The target is a pentapeptide repeat-containing protein from Corynebacterium.

Target sequence: MYKQTPDTWFQEFAGRDISGKDFSGYDLTGINLEASICRGCSFRGAMLAWAILHNAYMKPVIASSEQLAHCEGFEADASEAVGMSL

Starting antibody Fv, numbered sequentially along each chain: VH: EVQLLESGGGLVQPGGSLRLSCAASGFTFSNYIMSWVRQAPGKGLEWVSAISPRTGRAYYADSVKGRFTISRDNSKNTLYLQMNSLRAEDTAVYYCAKLQSPYLYFDFWGQGTLVTVSS VL: DIQMTQSPSSLSASVGDRVTITCRASQSSDDPVNWYQQKPGKAPKLLIYATDNLQSGVPSRFSGSGSGTDFTLTISSLQPEDFATYYCQQFWLKKLTFGQGTKVEIK

Computed backbone of the complex, before any changes:
Amino acid sequence: MYKQTPDTWFQEFAGRDISGKDFSGYDLTGINLEASICRGCSFRGAMLAWAILHNAYMKPVIASSEQLAHCEGFEADASEAVGMSL
Amino acid sequence: EVQLLESGGGLVQPGGSLRLSCAASGFTFSNYIMSWVRQAPGKGLEWVSAISPRTGRAYYADSVKGRFTISRDNSKNTLYLQMNSLRAEDTAVYYCAKLQSPYLYFDFWGQGTLVTVSS
Amino acid sequence: DIQMTQSPSSLSASVGDRVTITCRASQSSDDPVNWYQQKPGKAPKLLIYATDNLQSGVPSRFSGSGSGTDFTLTISSLQPEDFATYYCQQFWLKKLTFGQGTKVEIK
Repeated sequence: MYKQTPDTWFQEFAGRDISGKDFSGYDLTGINLEASICRGCSFRGAMLAWAILHNAYMKPVIASSEQLAHCEGFEADASEAVGMSL
Repeated sequence: EVQLLESGGGLVQPGGSLRLSCAASGFTFSNYIMSWVRQAPGKGLEWVSAISPRTGRAYYADSVKGRFTISRDNSKNTLYLQMNSLRAEDTAVYYCAKLQSPYLYFDFWGQGTLVTVSS
Repeated sequence: DIQMTQSPSSLSASVGDRVTITCRASQSSDDPVNWYQQKPGKAPKLLIYATDNLQSGVPSRFSGSGSGTDFTLTISSLQPEDFATYYCQQFWLKKLTFGQGTKVEIK
């Protein structure tokens, strides 16, 4: 069962440095992380369907390759977004 | 009670355009992903498009990308589908549907509106 | 892209029979499968979400199971009102995909 995401998170983190934040177990469907700095973030067990990752700094993160493949911008802008599967 | 009511279907020639509308009530429209799903006569269901409630980001099946545009007006509780460059294979009943996260399932559907693309 | 293949494409069964419909995804994933019922001339209706959760108002004779690539919908005791076409559906790689459908006829 997923945790409910605070409504403020959907637009709060774009362009921000949120390194090390623990997103484990949240429903992040459609969250905007565009141009954010997510180094060391955990997405363990989170839902990332249609999460927006264009220009996000995702190296390193705790996430499966499947989770990241569900995101917008993973393949196009993902040169800096490298998932570490656990 | 959740209600979804599609309108705007009809007969159109190939290459033509049509705009579908879906009036929503009985839920907080602005909180939910909304989607179009179509069904050609005698065929199965095909997902067409979805639109995020908060970012307005749109997602499309490959078969319609570049030709169809999904949009929403949260102040009017209305979902739209602008269909351009229509082809015979776009002939279908078009359903408006409410998409629930995180498991991404369609919990409520409208009755559908028929689009026929024929010379 | 993912393909969802349902089996069988159609079946005939008697009232009271146990009916099992399968849905096979072309790619293994952690993503769940959802099930819908559609009666002729009507919109689809959600039966099962997230593989094994019964939607409110759906009779308890319906159940779902599965993981990876293989998912099932089971009707424990078929009723006359269960004559319909059933669809599975999954989200994968930014797209929503339906199976081709399974038509259930009462014999």

All structures and changes in binding described here were predicted by computation, and none was measured.

The first design carried VH Tyr59Lys, in CDR-H2. The tyrosine had rested against target Trp50 and Glu72 and hydrogen-bonded to the Trp50 backbone. Predicted affinity was about the same, so the starting design stayed. Lysine touched both residues but lacked the hydrogen bond, while VL Lys94 traded its packing on target Trp50 for a bond to the backbone of target Cys71. These changes may have roughly cancelled.

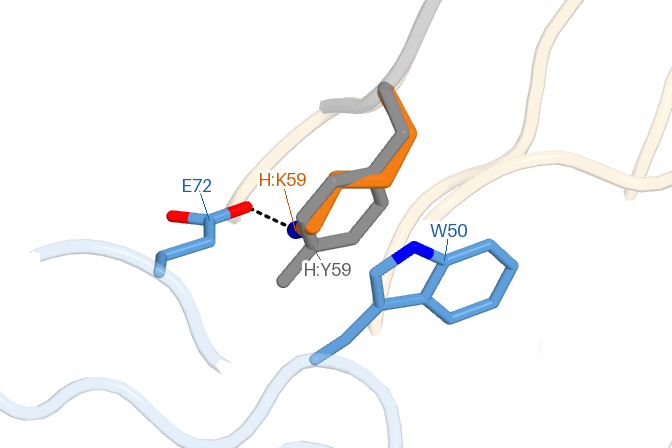
VH Tyr59Lys beside target Trp50 and Glu72, with the old side chain in gray, the new one in orange and target residues in blue. Dashes in these pictures mark polar contacts in a single prediction; the text counts only contacts that most of the models share.

VH Ala50Phe enlarged a CDR-H2 residue whose methyl group lay against target Trp50. By the model, this design was far less likely to bind than the starting one. It could not be placed reliably on the target, so there were no new contacts to read. Probably a space that suited a methyl group could not take a phenyl ring.

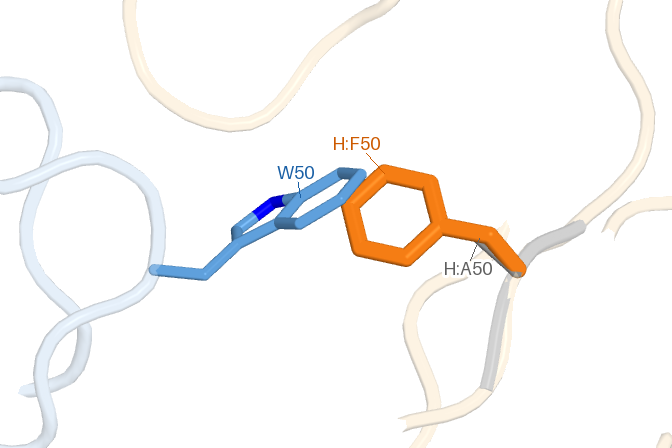
VH Ala50Phe with target Trp50, the variant overlaid on the earlier design's pose.

In CDR-L3, VL Phe91Trp replaced a ring that touched target Ala49, Trp50 and His70. Predicted affinity decreased sharply relative to the start, and no dependable binding arrangement emerged. Aromatic swaps can look conservative, but the larger indole may not have fitted among those neighbours.

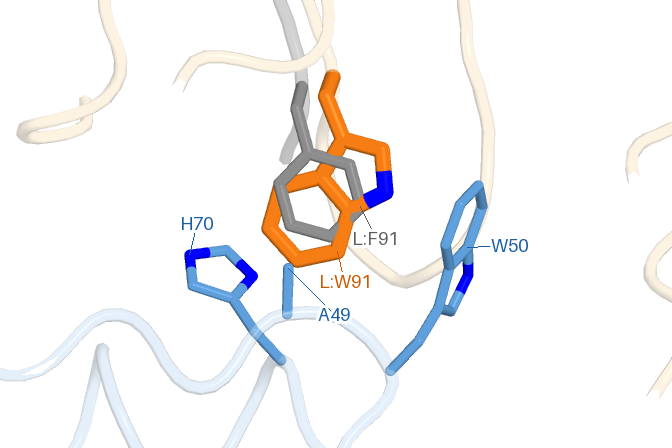
VL Phe91Trp among target Ala49, Trp50 and His70.

VH Leu104Trp changed a CDR-H3 residue that only grazed target Thr29 and Ala49. The result was a large decrease in predicted affinity from the starting design. The modelled complex was again too uncertain to interpret, though crowding is plausible: light contact need not mean there is room for tryptophan.

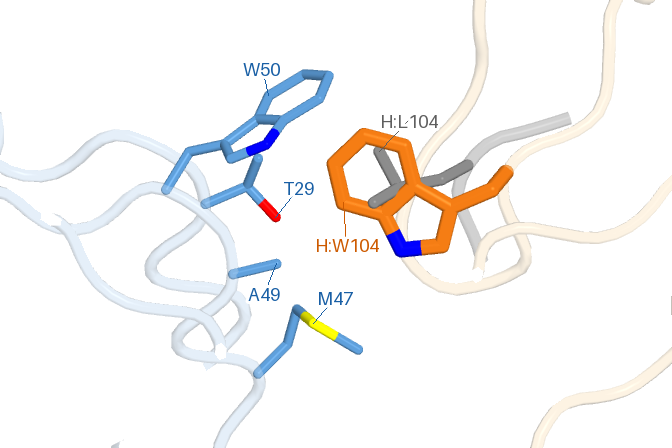
VH Leu104Trp with target Thr29, Met47, Ala49 and Trp50.

Next came VL Leu96Phe, at a CDR-L3 position that packed against target Trp50. The model made this design less likely to bind than the start, which remained the best design so far. Phenylalanine still met the tryptophan, and VL Lys94 gained a hydrogen bond to the target Cys71 backbone, but VH Tyr59 lost its bond to the target Trp50 backbone. The rigid ring may have shifted the fit around the tryptophan.

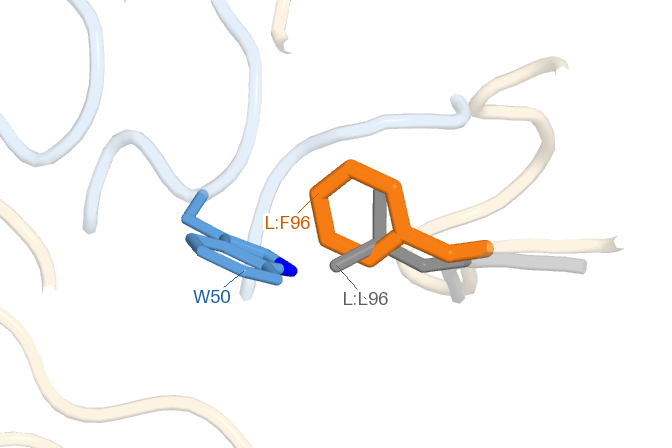
VL Leu96Phe next to target Trp50.

VL Lys94Arg exchanged one positive side chain for another in CDR-L3. The lysine had lain against target Trp50, His70 and Cys71, with its own backbone hydrogen-bonded to Trp50. Predicted affinity increased, making this the best design so far. Arginine kept those contacts, reached target Glu72 and hydrogen-bonded to the backbones of target Ala69 and Cys71. Elsewhere, VH Tyr59 gained a hydrogen bond to target Glu72, and VL Asp31 settled against target His70. The guanidinium group, with its spread of donors, probably suited this run of backbone carbonyls better than lysine's amine.

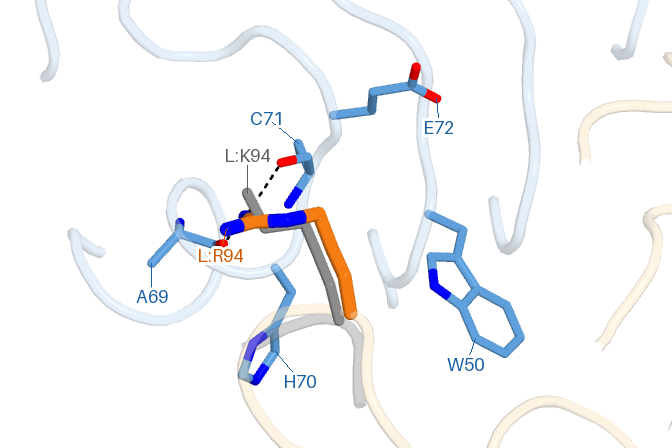
VL Lys94Arg with target Trp50, Ala69, His70, Cys71 and Glu72.

With VL Arg94 in place, its neighbour was swapped in VL Leu93Lys. The leucine had touched target Ala69 and hydrogen-bonded through its backbone to target His70. This design was more likely to bind, by the model, and the swap was carried forward too. Lysine made the same contacts, so they do not explain the gain. One possibility is that a positive charge helped in a region where VL Asp30 and Asp31 sat close to the similarly negative target Glu66.

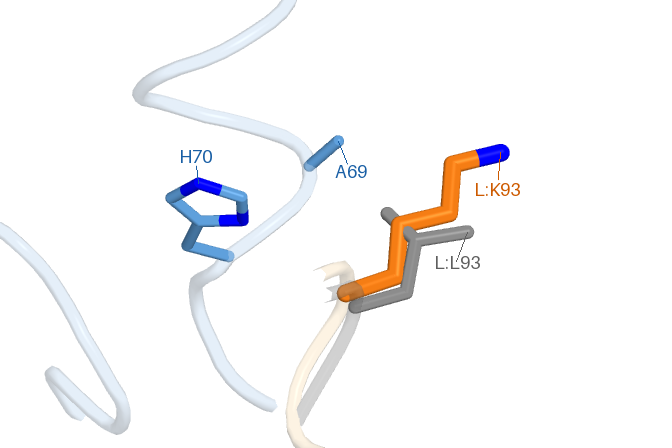
VL Leu93Lys beside target Ala69 and His70.

On that doubly swapped design, VL Trp92Asn replaced a large CDR-L3 ring that leaned on target His70. Predicted affinity hardly moved, and the swap was not kept. Asparagine only brushed the histidine, while VH Leu104 came to rest on target Ala49. Either the indole contributed little or the new contact made up for it.

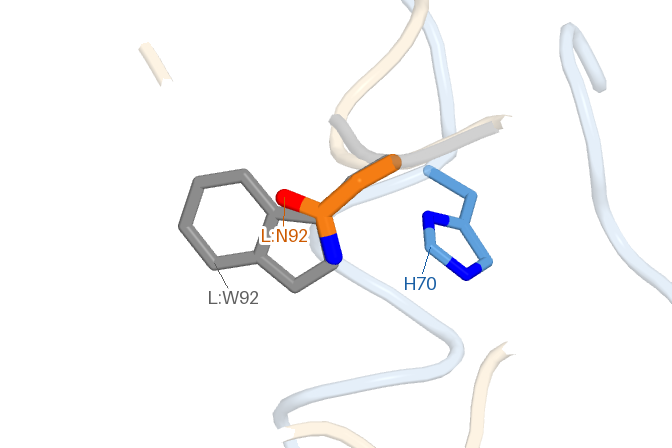
VL Trp92Asn with target His70.

In CDR-H3, VH Tyr103Pro altered a residue that packed against target Tyr2. Compared with the best design so far, predicted affinity decreased. Proline made only glancing contact with target Met47, although VH Leu104 now touched target Trp50. Losing the contact between the aromatic rings was the likely cost, and proline's constrained backbone may also have mattered.

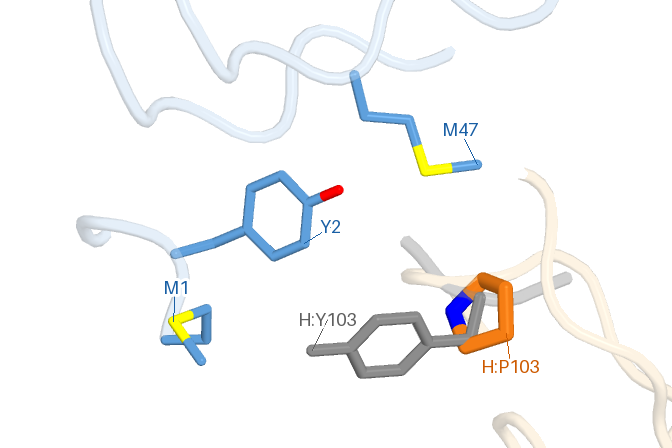
VH Tyr103Pro with target Met1, Tyr2 and Met47.

In the same loop, VH Ser101Asp replaced a serine that hydrogen-bonded to target Asp27 and touched target Thr29. The model found this design less likely to bind than the best design so far. The antibody adopted a different pose, with the aspartate against target Met47. A hydroxyl can donate a hydrogen bond to a carboxylate, whereas another carboxylate repels it, which probably explains the move.

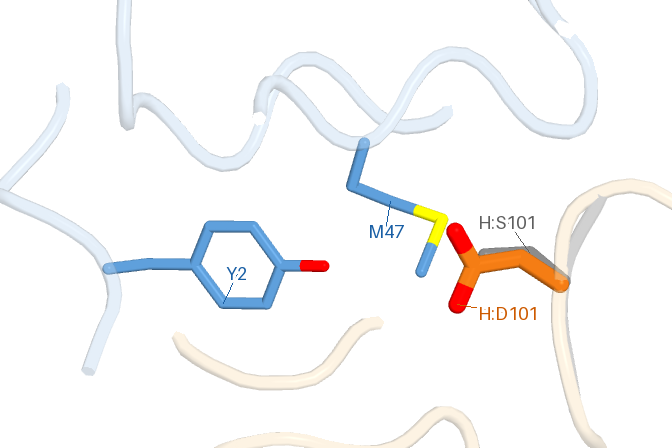
VH Ser101Asp with target Tyr2 and Met47, the earlier binder overlaid on the new pose.

VH Tyr103Val put a branched aliphatic side chain in place of the ring that met target Tyr2. Predicted affinity fell far below that of the best design so far. Valine found no consistent partner on the target, and VH Leu104 again touched target Trp50. Together with the proline result, this suggested that the position needed the ring's reach, although the contacts do not show why valine cost so much.

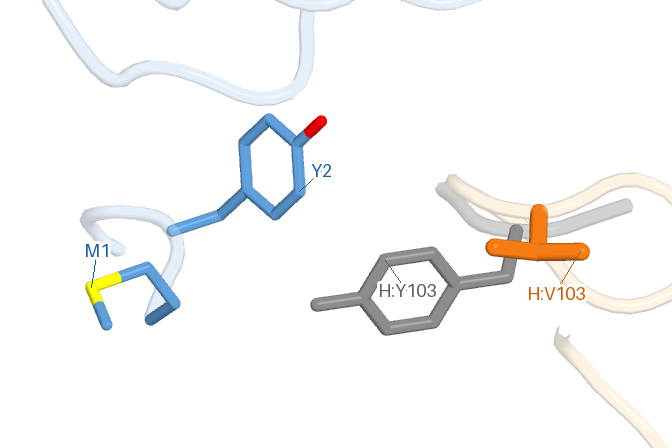
VH Tyr103Val with target Met1 and Tyr2.

VL Arg94Gln introduced a neutral amide where arginine packed against target Trp50, His70 and Cys71 and bonded to the Ala69 and Cys71 backbones. By the model, the design was about as likely to bind as before, so arginine stayed. Glutamine preserved the packing, the Cys71 bond and the main-chain bond to Trp50, but lost the Ala69 bond. Apparently neither that bond nor the positive charge was essential.

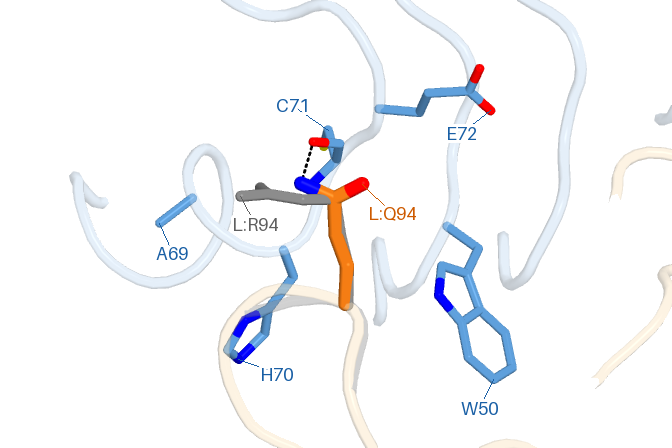
VL Arg94Gln among target Trp50, Ala69, His70, Cys71 and Glu72.

VL Arg94Tyr replaced the same arginine, lodged against target Trp50, His70 and Cys71, with a phenol ring. This brought a large decrease in predicted affinity. Yet tyrosine made the same contacts as glutamine and also touched target Glu72, so contacts alone do not account for it. Across the variants at this position, the likeliest reading is that flexible polar chains fitted where a rigid ring caused strain.

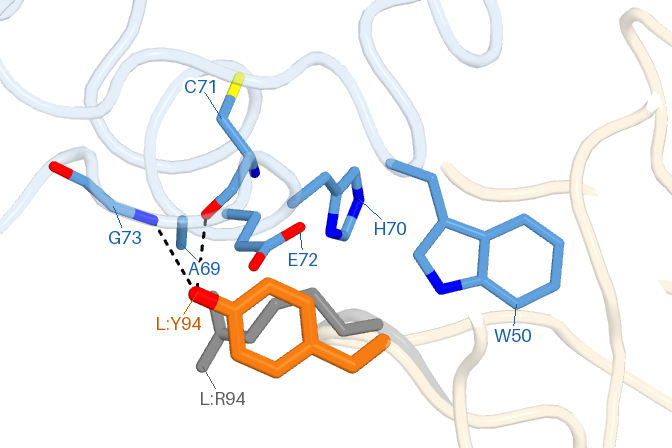
VL Arg94Tyr with target Trp50 and the stretch from Ala69 to Gly73.

In CDR-H2, VH Ser52Leu changed a small polar residue that only skimmed target Gly30. Predicted affinity increased, and this became the best design so far. Leucine packed against both target Gly30 and Trp50, and VL Arg94 touched target Glu72. Meanwhile, VH Thr55 lost contact with target Ile52, and VH Tyr59 lost its bond to the target Trp50 backbone. Filling the space beside the glycine with a nonpolar side chain seems to have outweighed those losses.

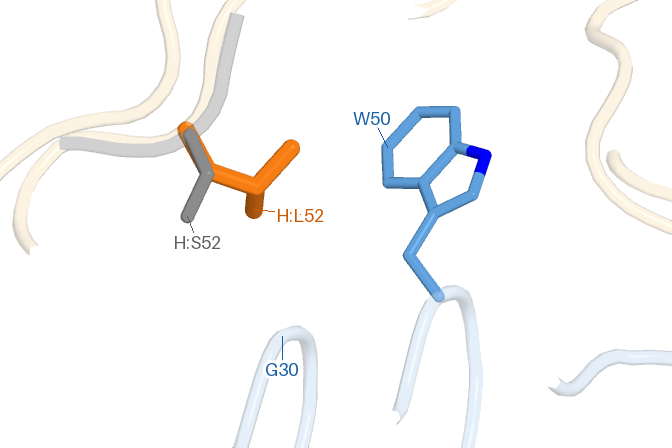
VH Ser52Leu beside target Gly30 and Trp50.

Built on that design, VH Leu99Ala shortened a CDR-H3 side chain that rested on target Trp50. The model judged it far less likely to bind, and leucine was retained. Alanine made no lasting contact with the target. VH Leu104 did meet target Trp50, but presumably could not make up for the gap left beside the indole.

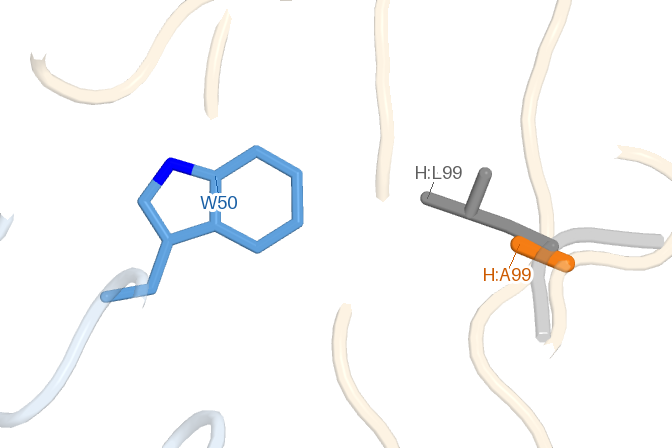
VH Leu99Ala with target Trp50.

The best design overall combined VH Ser52Leu, VL Leu93Lys and VL Lys94Arg. Its predicted affinity was far higher than that of the starting design, and its interface was modelled with confidence.

Final sequence: VH: EVQLLESGGGLVQPGGSLRLSCAASGFTFSNYIMSWVRQAPGKGLEWVSAILPRTGRAYYADSVKGRFTISRDNSKNTLYLQMNSLRAEDTAVYYCAKLQSPYLYFDFWGQGTLVTVSS VL: DIQMTQSPSSLSASVGDRVTITCRASQSSDDPVNWYQQKPGKAPKLLIYATDNLQSGVPSRFSGSGSGTDFTLTISSLQPEDFATYYCQQFWKRKLTFGQGTKVEIK

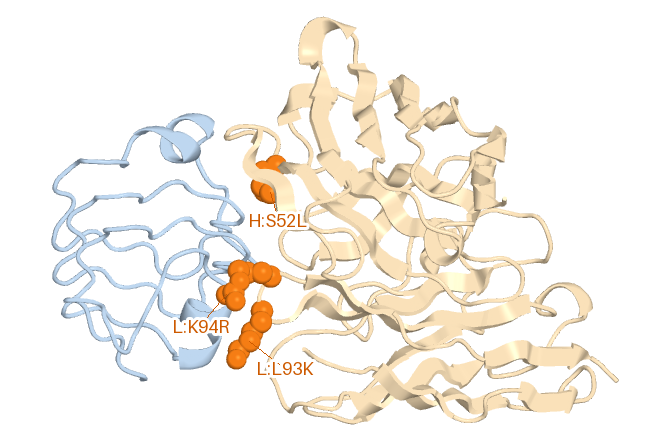
The whole final complex, with the target in pale blue, the binder in pale orange and the side chains that differ from the start as orange spheres.

Above all, the predictions favored a close, largely nonpolar fit around target Trp50, supplied by VH Ile33, Ala50, Leu52, Tyr59 and Leu99 and by VL Phe91 and Leu96. Size mattered in both directions. Leucine did better than the smaller residues at VH 52 and 99, while larger aromatics at VH 50, VH 104, VL 91 and VL 96 decreased predicted affinity.

Around that core, the model preferred an aromatic ring at VH 103 against target Tyr2 and a small hydrogen-bond donor at VH 101 facing target Asp27. It also favored lysine over leucine at VL 93, and a flexible donor such as arginine or glutamine at VL 94, within reach of the target Cys71 backbone. Lysine at VH 59 and asparagine at VL 92 were tolerated. The predictions argued against crowding or hollowing out the space around target Trp50, shortening VH 103, placing a negative charge at VH 101 or putting tyrosine at VL 94.